Minibinder edits against an Acidaminococcus intestini single-stranded DNA-binding protein

The target is the single-stranded DNA-binding protein of Acidaminococcus intestini, or possibly one domain of it. Proteins of this family coat exposed DNA strands during replication and repair.

Target sequence: MNNVNLMGRLTRDPEARTTQSGQSVASFTLAVDRSTKGPKGEKETDFINCVAFGKTAEVVCTYVSKGQRLIVQGRIQTGSYTDKNGNKRYTTNISVSTVEFVEKKERHDQSPMDSFGDGRAKSSWEAQPMQFDEEVPF

Starting design, an 80-residue minibinder: GNPPRAEDLMDAVLRRVIREFRDAIDRVRRRGSARNRDRAERIMVMLFTLVVASPPASREVMRQVDRALDDFFRAMYGNQ

Structure prediction before any mutation:
């Protein structure tokens, strides 16, 4: 049995591609906080890669952006490929089956932060030892 | 000699994965078993992960990615 349920926040807007026939694929990363803290009391976070297809991908791209919370249900999928140097590399992703929103969104409840995008409140995450650009060795 | 450009190296990796992907799609077209469909989906997820994580690929390879994705969706969700 291979079934995963996660709740976390998107680290950035989903990356999406739509085929010429109108089918969508979307990729996003969930930041999932651990229930325990590190040795020095720091918060620890897992970064989980997710891929969605079709209707689910469309829903994610339409309604979810950086910093928003999402529940995903799916399964772990692993893969391997030979990199540019001839070395075998491994990938691990959640293949998303369903998504669920944590909070109901009210149209008039939108703040100016939603209008300006998700990059405005960087102070808290800038203090974290996060690596935003080192997900795949390319 | 000169090292290959990053675009050329990325193209080579993607072409190999696309080849595996197309084989998996062909197997689904011949027999739409749960096993064949699962394999095609797994390779698609890996391929898309590479595409979004490694943006410098040639336009030619990216067109091949688009065609392969389109063929995947047709094989998986077209005529049952």
């Amino acid at each position: 049995m291979n079934n995963v349920n996660l709740m976390g926040r998107l680290t950035r807007d989903p990356e999406a591609r739509t085929t010429q026939s109108g089918q969508s694929v979307a990729s996003f990363t969930l930041a999932v906080d651990r229930s325990t803290k590190g040795p020095k009391g720091e918060k620890e976070t897992d970064f989980i890669n997710c891929v969605a297809f079709g209707k689910t991908a469309e829903v994610v791209c339409t309604y979810v952006s950086k910093g928003q919370r999402l529940i995903v249900q799916g399964r772990i999928q692993t893969g391997s490929y030979t990199d540019k140097n001839g070395n075998k590399r491994y990938t691990t992703n959640i293949s998303v089956s369903t998504v669920e929103f944590v909070e109901k969104k009210e149209r008039h409840d939108q703040s100016p932060m939603d209008s300006f995008g998700d990059g405005r409140a960087k102070s808290s995450w800038e203090a974290q030892p996060m690596q935003f650009d080192e997900e795949v060795p390319f | 000699g000169n090292p290959p450009r990053a675009e050329d190296l990325m193209d080579a990796v993607l072409r190999r994965v696309i080849r595996e992907f197309r084989d998996a799609i062909d197997r689904v077209r011949r027999r739409g078993s749960a096993r064949n469909r699962d394999r095609a989906e797994r390779i698609m997820v890996m391929l898309f992960t590479l595409v979004v994580a490694s943006p410098p690929a040639s336009r030619e390879v990216m067109r091949q990615v688009d065609r392969a994705l389109d063929d995947f969706f047709r094989a998986m969700y077209g005529n049952q």

The site lies mostly on the target's strands. One stretch runs from E15 to S27 and includes the loop at Q20 and S21. Beside it lie V51, F53 and N93, and another stretch runs from R75 past Y81 to the K84 loop. The binder approaches with three helices and an N-terminal loop.

Every structure and binding outcome here is computed, and none is measured. Edits are always to the binder, and each trial is compared with the baseline, the best design up to that point.

1. M46→Q. Predicted affinity falls. In helix 2, the binder's M46 lies along the target's G79, S80 and Y81. Glutamine trades this for a hydrogen bond to the S80 backbone, which probably does not repay the loss of nonpolar contact with the tyrosine ring. The baseline keeps M46.

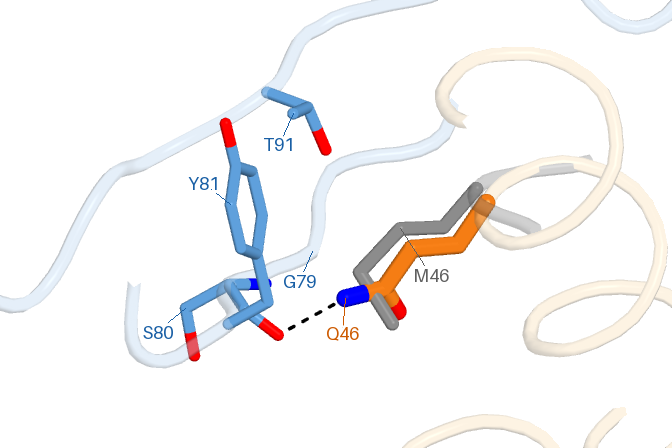
M46→Q beside target G79, S80, Y81 and T91, with the old side chain gray, the new one orange and target residues blue. Here and below, any dashes link polar atoms that lie close in one sampled model; only those that persist from model to model count as bonds in the text.

2. V45→N/D70→T. The predicted effect is strongly negative, and no reliable complex emerges. In the baseline, V45 of helix 2 sits against target V51 and N93, while D70 of helix 3 hydrogen-bonds to target T19 and S21. Placing an amide against a valine could be costly, as could removing the carboxylate. Both edits are dropped.

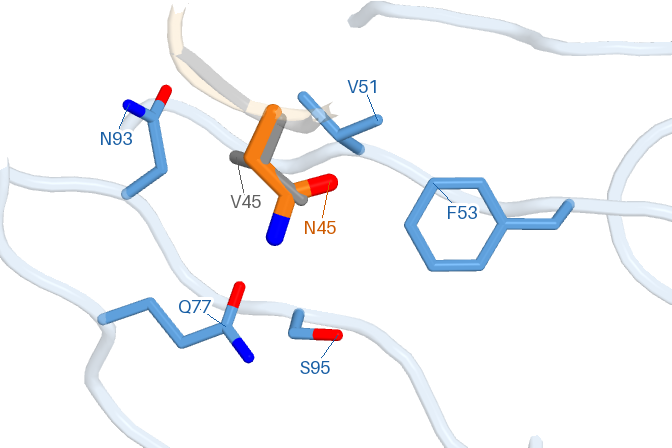
V45→N laid onto the earlier design's pose, with target V51, F53, Q77, N93 and S95.

3. E41→F/V45→R/M46→V. The variant scores far below the baseline, and its placement is uncertain. Phenylalanine cannot reproduce E41's salt bridge to target R75 or its hydrogen bond to S95. Arginine brings bulk and charge to the spot by target V51, and valine has less reach toward Y81 than methionine. Any of these could be responsible, and none is kept.

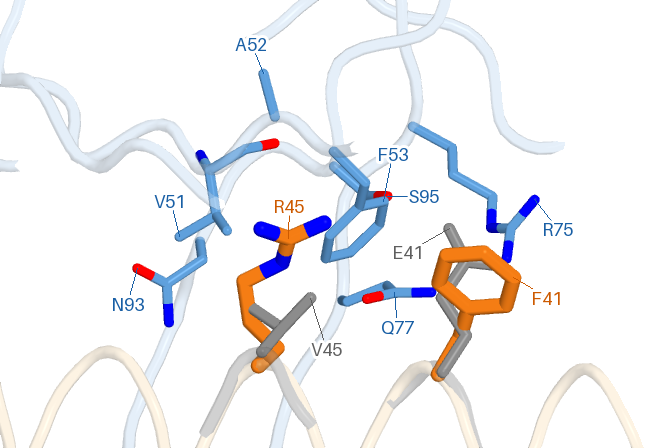
E41→F and V45→R laid onto the earlier design's pose, with target V51, F53, R75 and N93 among the residues drawn.

4. M44→Q/F48→M/F73→M. Predicted affinity falls sharply, with no dependable binding arrangement. All three original side chains touch target V25. M44 and F73 also meet target F53, and F48 spreads across A16, R17, A26 and S27. Together the edits probably weaken this nonpolar cover, though their shares cannot be separated. The baseline stands.

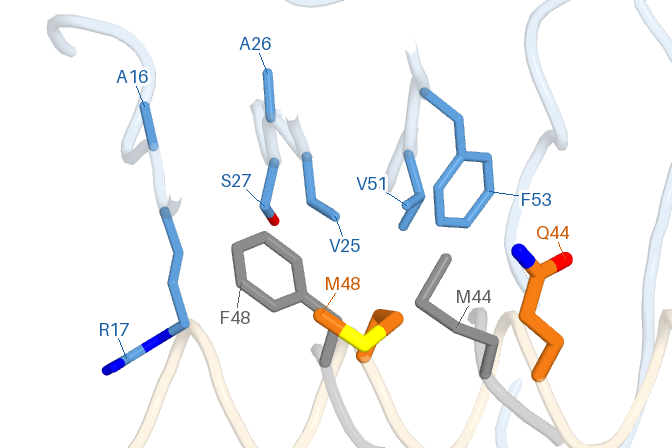
F48→M and M44→Q near target A16, R17, V25, A26, S27, V51 and F53.

5. F21→A. The predicted effect is positive. Neither side chain at this helix 1 position makes a lasting target contact. Elsewhere, binder D38 gains a hydrogen bond to target Q77, D66 reaches T19 and L69 reaches F53, while E41, D70 and F73 give up some contact. The smaller residue may let the helices settle differently, but the contacts offer no direct explanation. A21 enters the baseline.

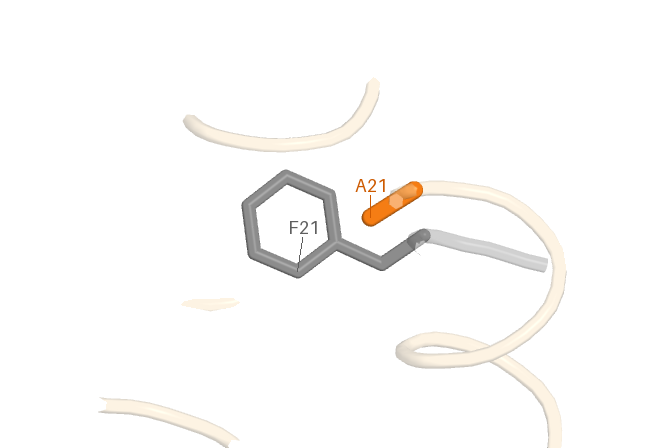
F21→A, with no target residue close enough to be drawn.

6. D70→E/F73→M. Predicted affinity is essentially unchanged. Glutamate preserves the hydrogen bonds to target T19 and S21 and also touches Q23. Methionine stays against target Q23 and F53 but loses G54. Each replacement seems to do the main job of the original, and neither is adopted here.

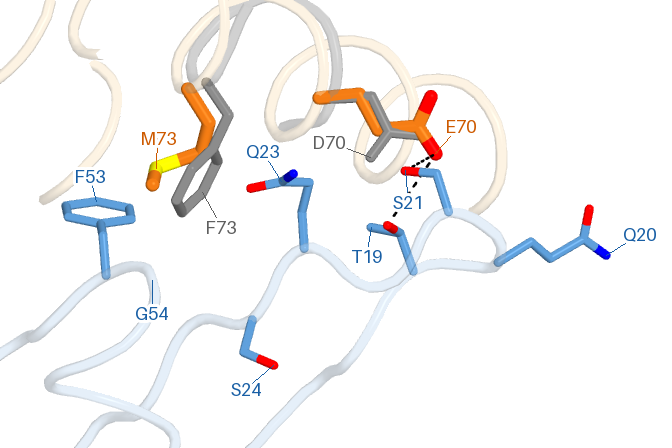
D70→E and F73→M, with target T19, S21, Q23, F53 and G54 among the residues drawn.

7. L9→F/F48→M/F73→Y. This combination scores far below the baseline. In the binder's loop, F9 touches target K84 as leucine does, and Y73 adds hydrogen bonds to the backbone of target S24 and G54. M48, however, retains only V25 from the broad patch under F48. That loss is the likeliest cause, although it is not tested alone. All three edits are discarded.

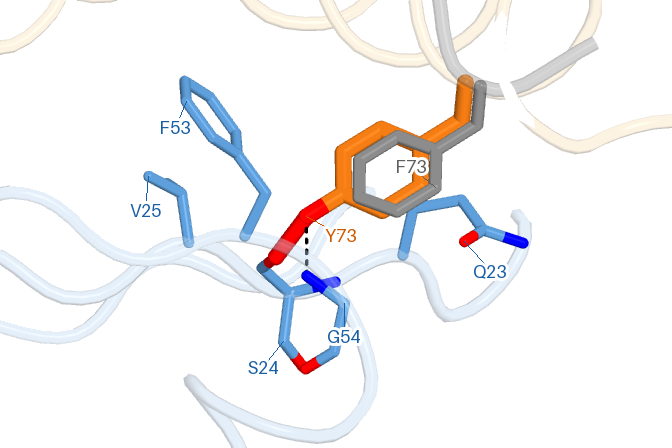
F73→Y beside target Q23, S24, V25, F53 and G54.

8. D70→K. Predicted affinity falls. Lysine only grazes target T19, and the hydrogen bonds to T19 and S21 disappear. New bonds from binder R16 to the target's T82 backbone and from R42 to Q77 do not compensate. The two hydroxyls appear to prefer an acceptor such as a carboxylate, which lysine lacks. D70 stays.

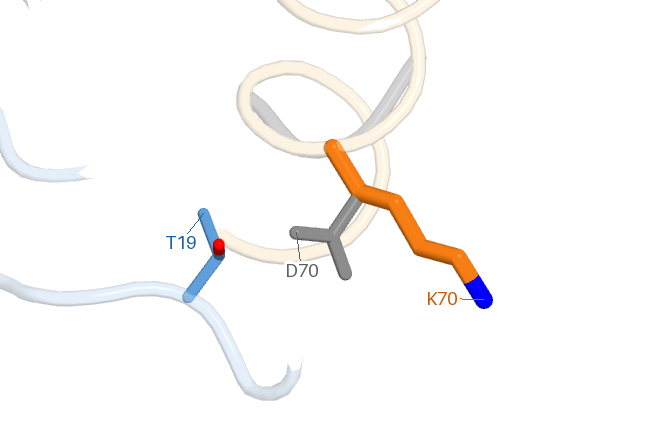
D70→K near target T19, with the old binder laid onto the new pose.

9. D70→E. On its own, this edit scores level with the baseline. The longer acid still hydrogen-bonds to target T19 and S21, while neighbouring contacts shift in both directions. Set beside the lysine result, this suggests that the carboxylate matters more than its exact reach. The baseline is unchanged.

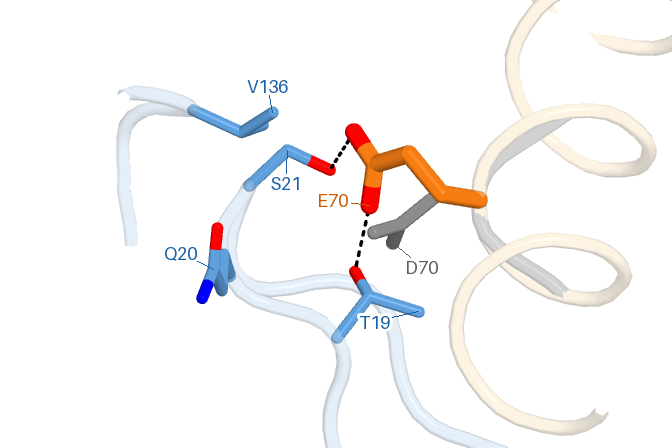
D70→E near target T19, Q20, S21 and V136, with the old binder laid onto the new pose.

10. V65→F/F73→M. Predicted affinity rises. V65 in helix 3 has no lasting target contact, whereas phenylalanine reaches target R17 and V25, the patch that binder F48 also covers. M73 holds Q23 and F53, and binder R16 gains a bond to the target's T82 backbone. Since F73→M is part of a neutral pair in trial 6, the new ring is the more plausible source of the gain, though it is not isolated. Both edits are carried forward.

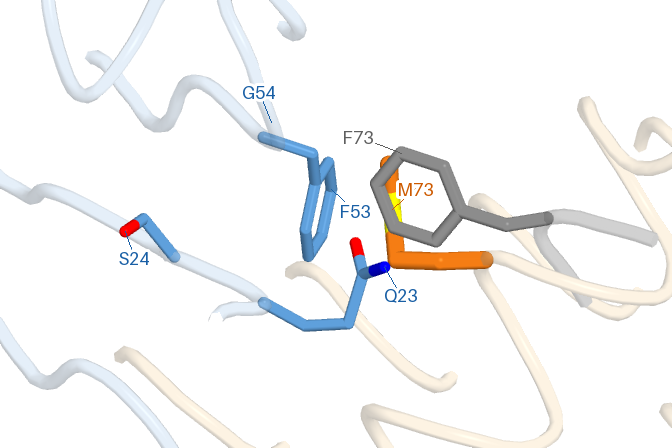
F73→M beside target Q23, S24, F53 and G54.

11. F48→L/L50→F. The predicted effect is large and negative. L48 touches target V25 and F53 but leaves A16, R17, A26 and S27, and binder F65 loses V25 as well. F50 meets target Y81 just as leucine does. As in trial 7, the pattern suggests that an aliphatic chain cannot replace the flat ring at position 48, but the second edit may contribute. Neither is retained.

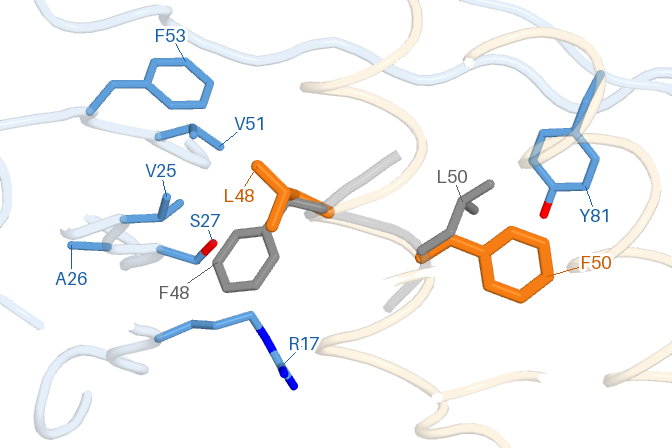
F48→L and L50→F, with target R17, V25, A26, S27, F53 and Y81 among the residues drawn.

12. V17→I/L50→H. The pair scores below the baseline. Isoleucine in helix 1 turns a marginal contact with target Y81 into a fuller one, and H50 still touches that ring. However, binder R16 loses its bond to the target's T82 backbone, and M46 loses T91. Histidine may be too polar here, or the edits may crowd the tyrosine; the contacts do not settle it. V17 and L50 remain.

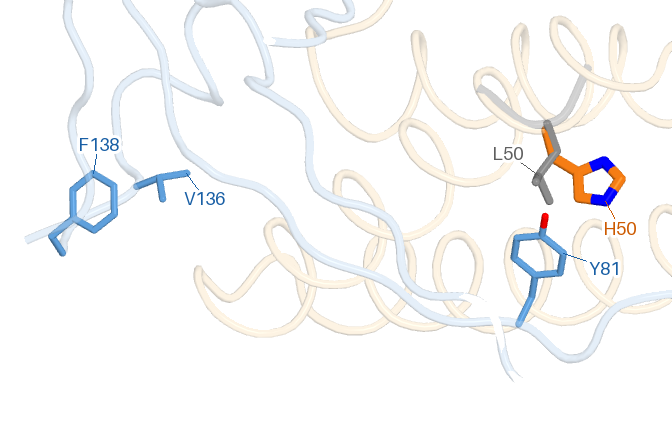
L50→H near target Y81, V136 and F138.

13. L69→R/F72→Y. Predicted affinity falls steeply, and the binder has no trustworthy position on the target. In the baseline's helix 3, L69 nestles among target T19, Q23, V25 and F53, and F72 leans against F53. Burying a charge in that partly nonpolar setting is a likely problem, and the added hydroxyl could be another. Both edits are set aside.

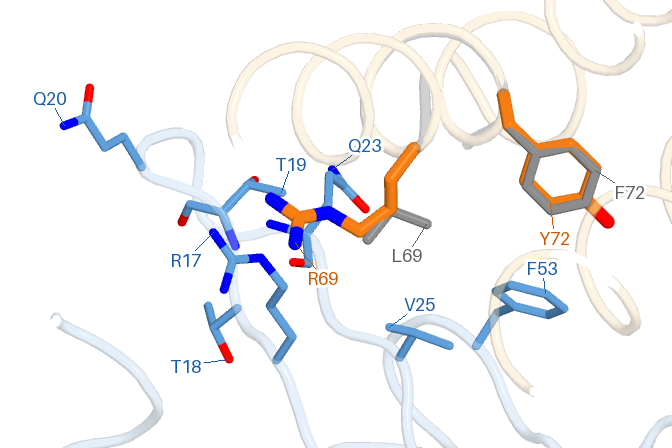
L69→R and F72→Y laid onto the earlier design's pose, with target T19, Q23, V25 and F53 among the residues drawn.

14. M46→L/T49→V/D70→E. The predicted effect is neutral. L46 keeps target Y81 and T91 but leaves G79 and S80. V49 gives up threonine's hydrogen bond to target N93 and only brushes V51 and N93, while E70 maintains the bonds to T19 and S21. The bond to N93 seems dispensable in this combination. The baseline does not change.

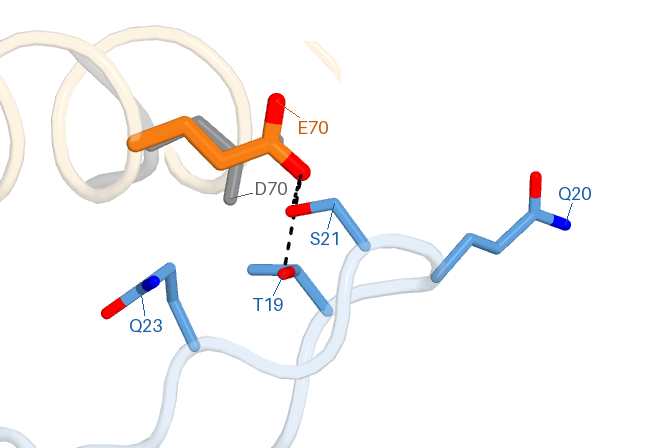
D70→E beside target T19, Q20, S21 and Q23.

15. M46→L. Predicted affinity holds steady. Leucine again touches target Y81 and T91 without G79 or S80. Given the drop with glutamine in trial 1, the useful feature appears to be a nonpolar side chain against Y81, more than coverage of the preceding residues. M46 is kept.

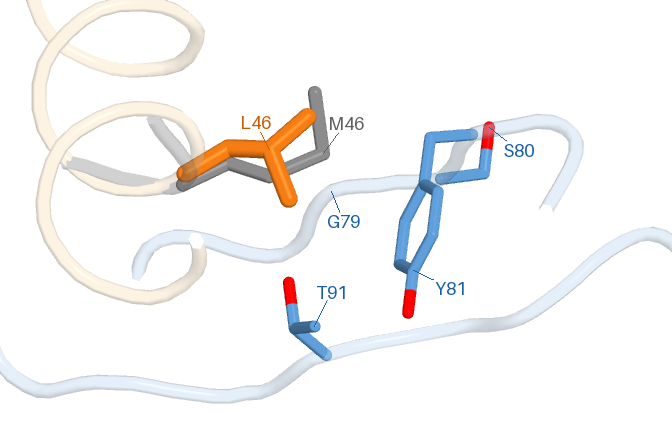
M46→L beside target G79, S80, Y81 and T91.

16. M44→A/D70→H. The variant scores far below the baseline and yields no credible docked structure. Alanine removes most of the side chain that meets target F53, and histidine replaces the acid bonded to T19 and S21. Either loss could matter, and both edits are rejected.

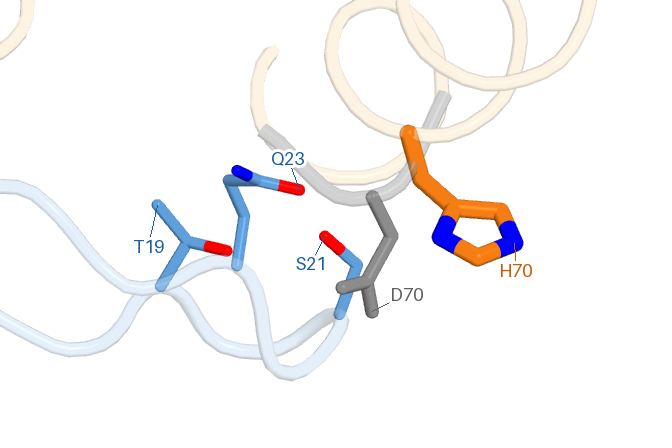
D70→H near target T19, S21 and Q23.

17. R59→P. The predicted effect is negligible. Neither residue makes a lasting contact with the target. Proline often disrupts helices, but it may be tolerated because this position lies early in helix 3, where the backbone NH is less needed. The baseline keeps R59.

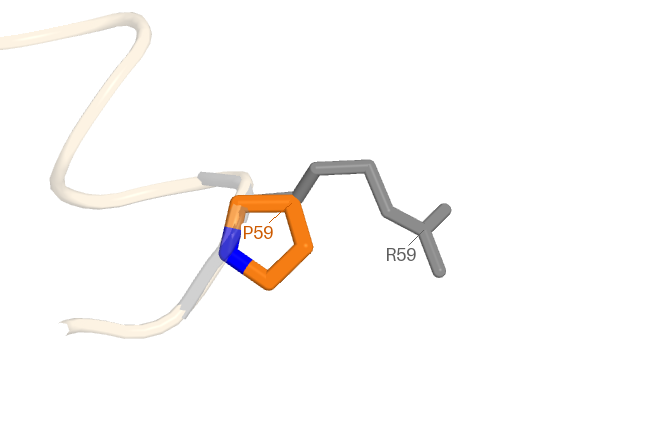
R59→P, with no target residue close enough to be drawn.

18. M10→N/T49→V/D70→E. Predicted affinity rises. Unlike methionine, N10 in the binder's loop rests against target K84. Nearby, the backbone of binder E7 hydrogen-bonds to K84, and D8 meets target D83 despite their like charges. V49 lightly touches target N49, V51 and N93, and E70 keeps the T19 and S21 bonds while reaching Q23. Those two edits are part of a neutral set in trial 14, which points toward N10 and a better-seated loop without proving it. All three are adopted.

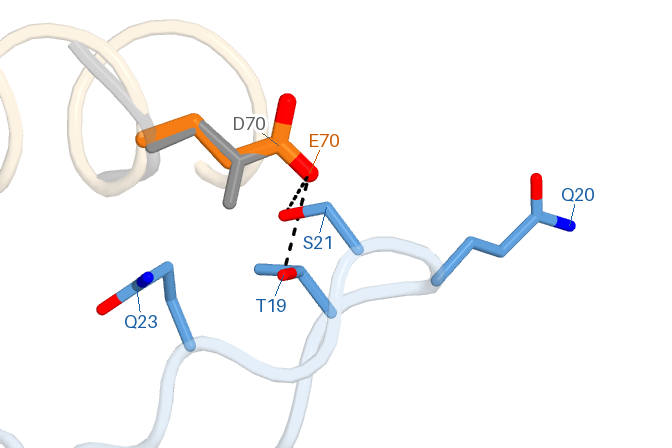
D70→E with target T19, Q20, S21 and Q23.

The best design is that of trial 18, which differs from the start by M10→N/F21→A/T49→V/V65→F/D70→E/F73→M. It scores far above the starting design, and its interface is predicted with confidence.

Final design: GNPPRAEDLNDAVLRRVIREARDAIDRVRRRGSARNRDRAERIMVMLFVLVVASPPASREVMRQFDRALEDFMRAMYGNQ

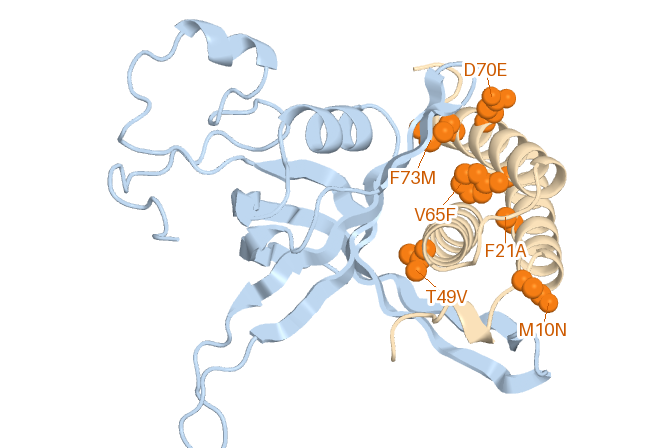
The whole final complex, with the target pale blue, the binder pale orange and side chains that differ from the start as orange spheres.

The predictions favor a binder that covers the target's V25, V51 and F53 with nonpolar side chains. Binder F48 lies across target A16, R17 and V25 to S27, with F65 joining it at R17 and V25. M44, V45, L69, F72 and M73 surround target F53. Variants that replace F48, shorten M44 or put polar residues at 44, 45 or 69 all score far lower, although each also carries other edits. Against target Y81, the predictions favor methionine or leucine at binder position 46 over glutamine, and neither variant with a ring in place of L50 helps.

Around this centre, they favor aspartate or glutamate at binder position 70 for the target's T19 and S21 hydroxyls, with lysine to be avoided. The best design also keeps binder E41 and D66 paired with target R75 and R17, and seats its N-terminal loop against target K84, though these contacts are not tested singly. Away from the interface, alanine is favored over phenylalanine at binder position 21. New hydrogen bonds alone are a poor guide, since several variants gain them and still lose predicted affinity.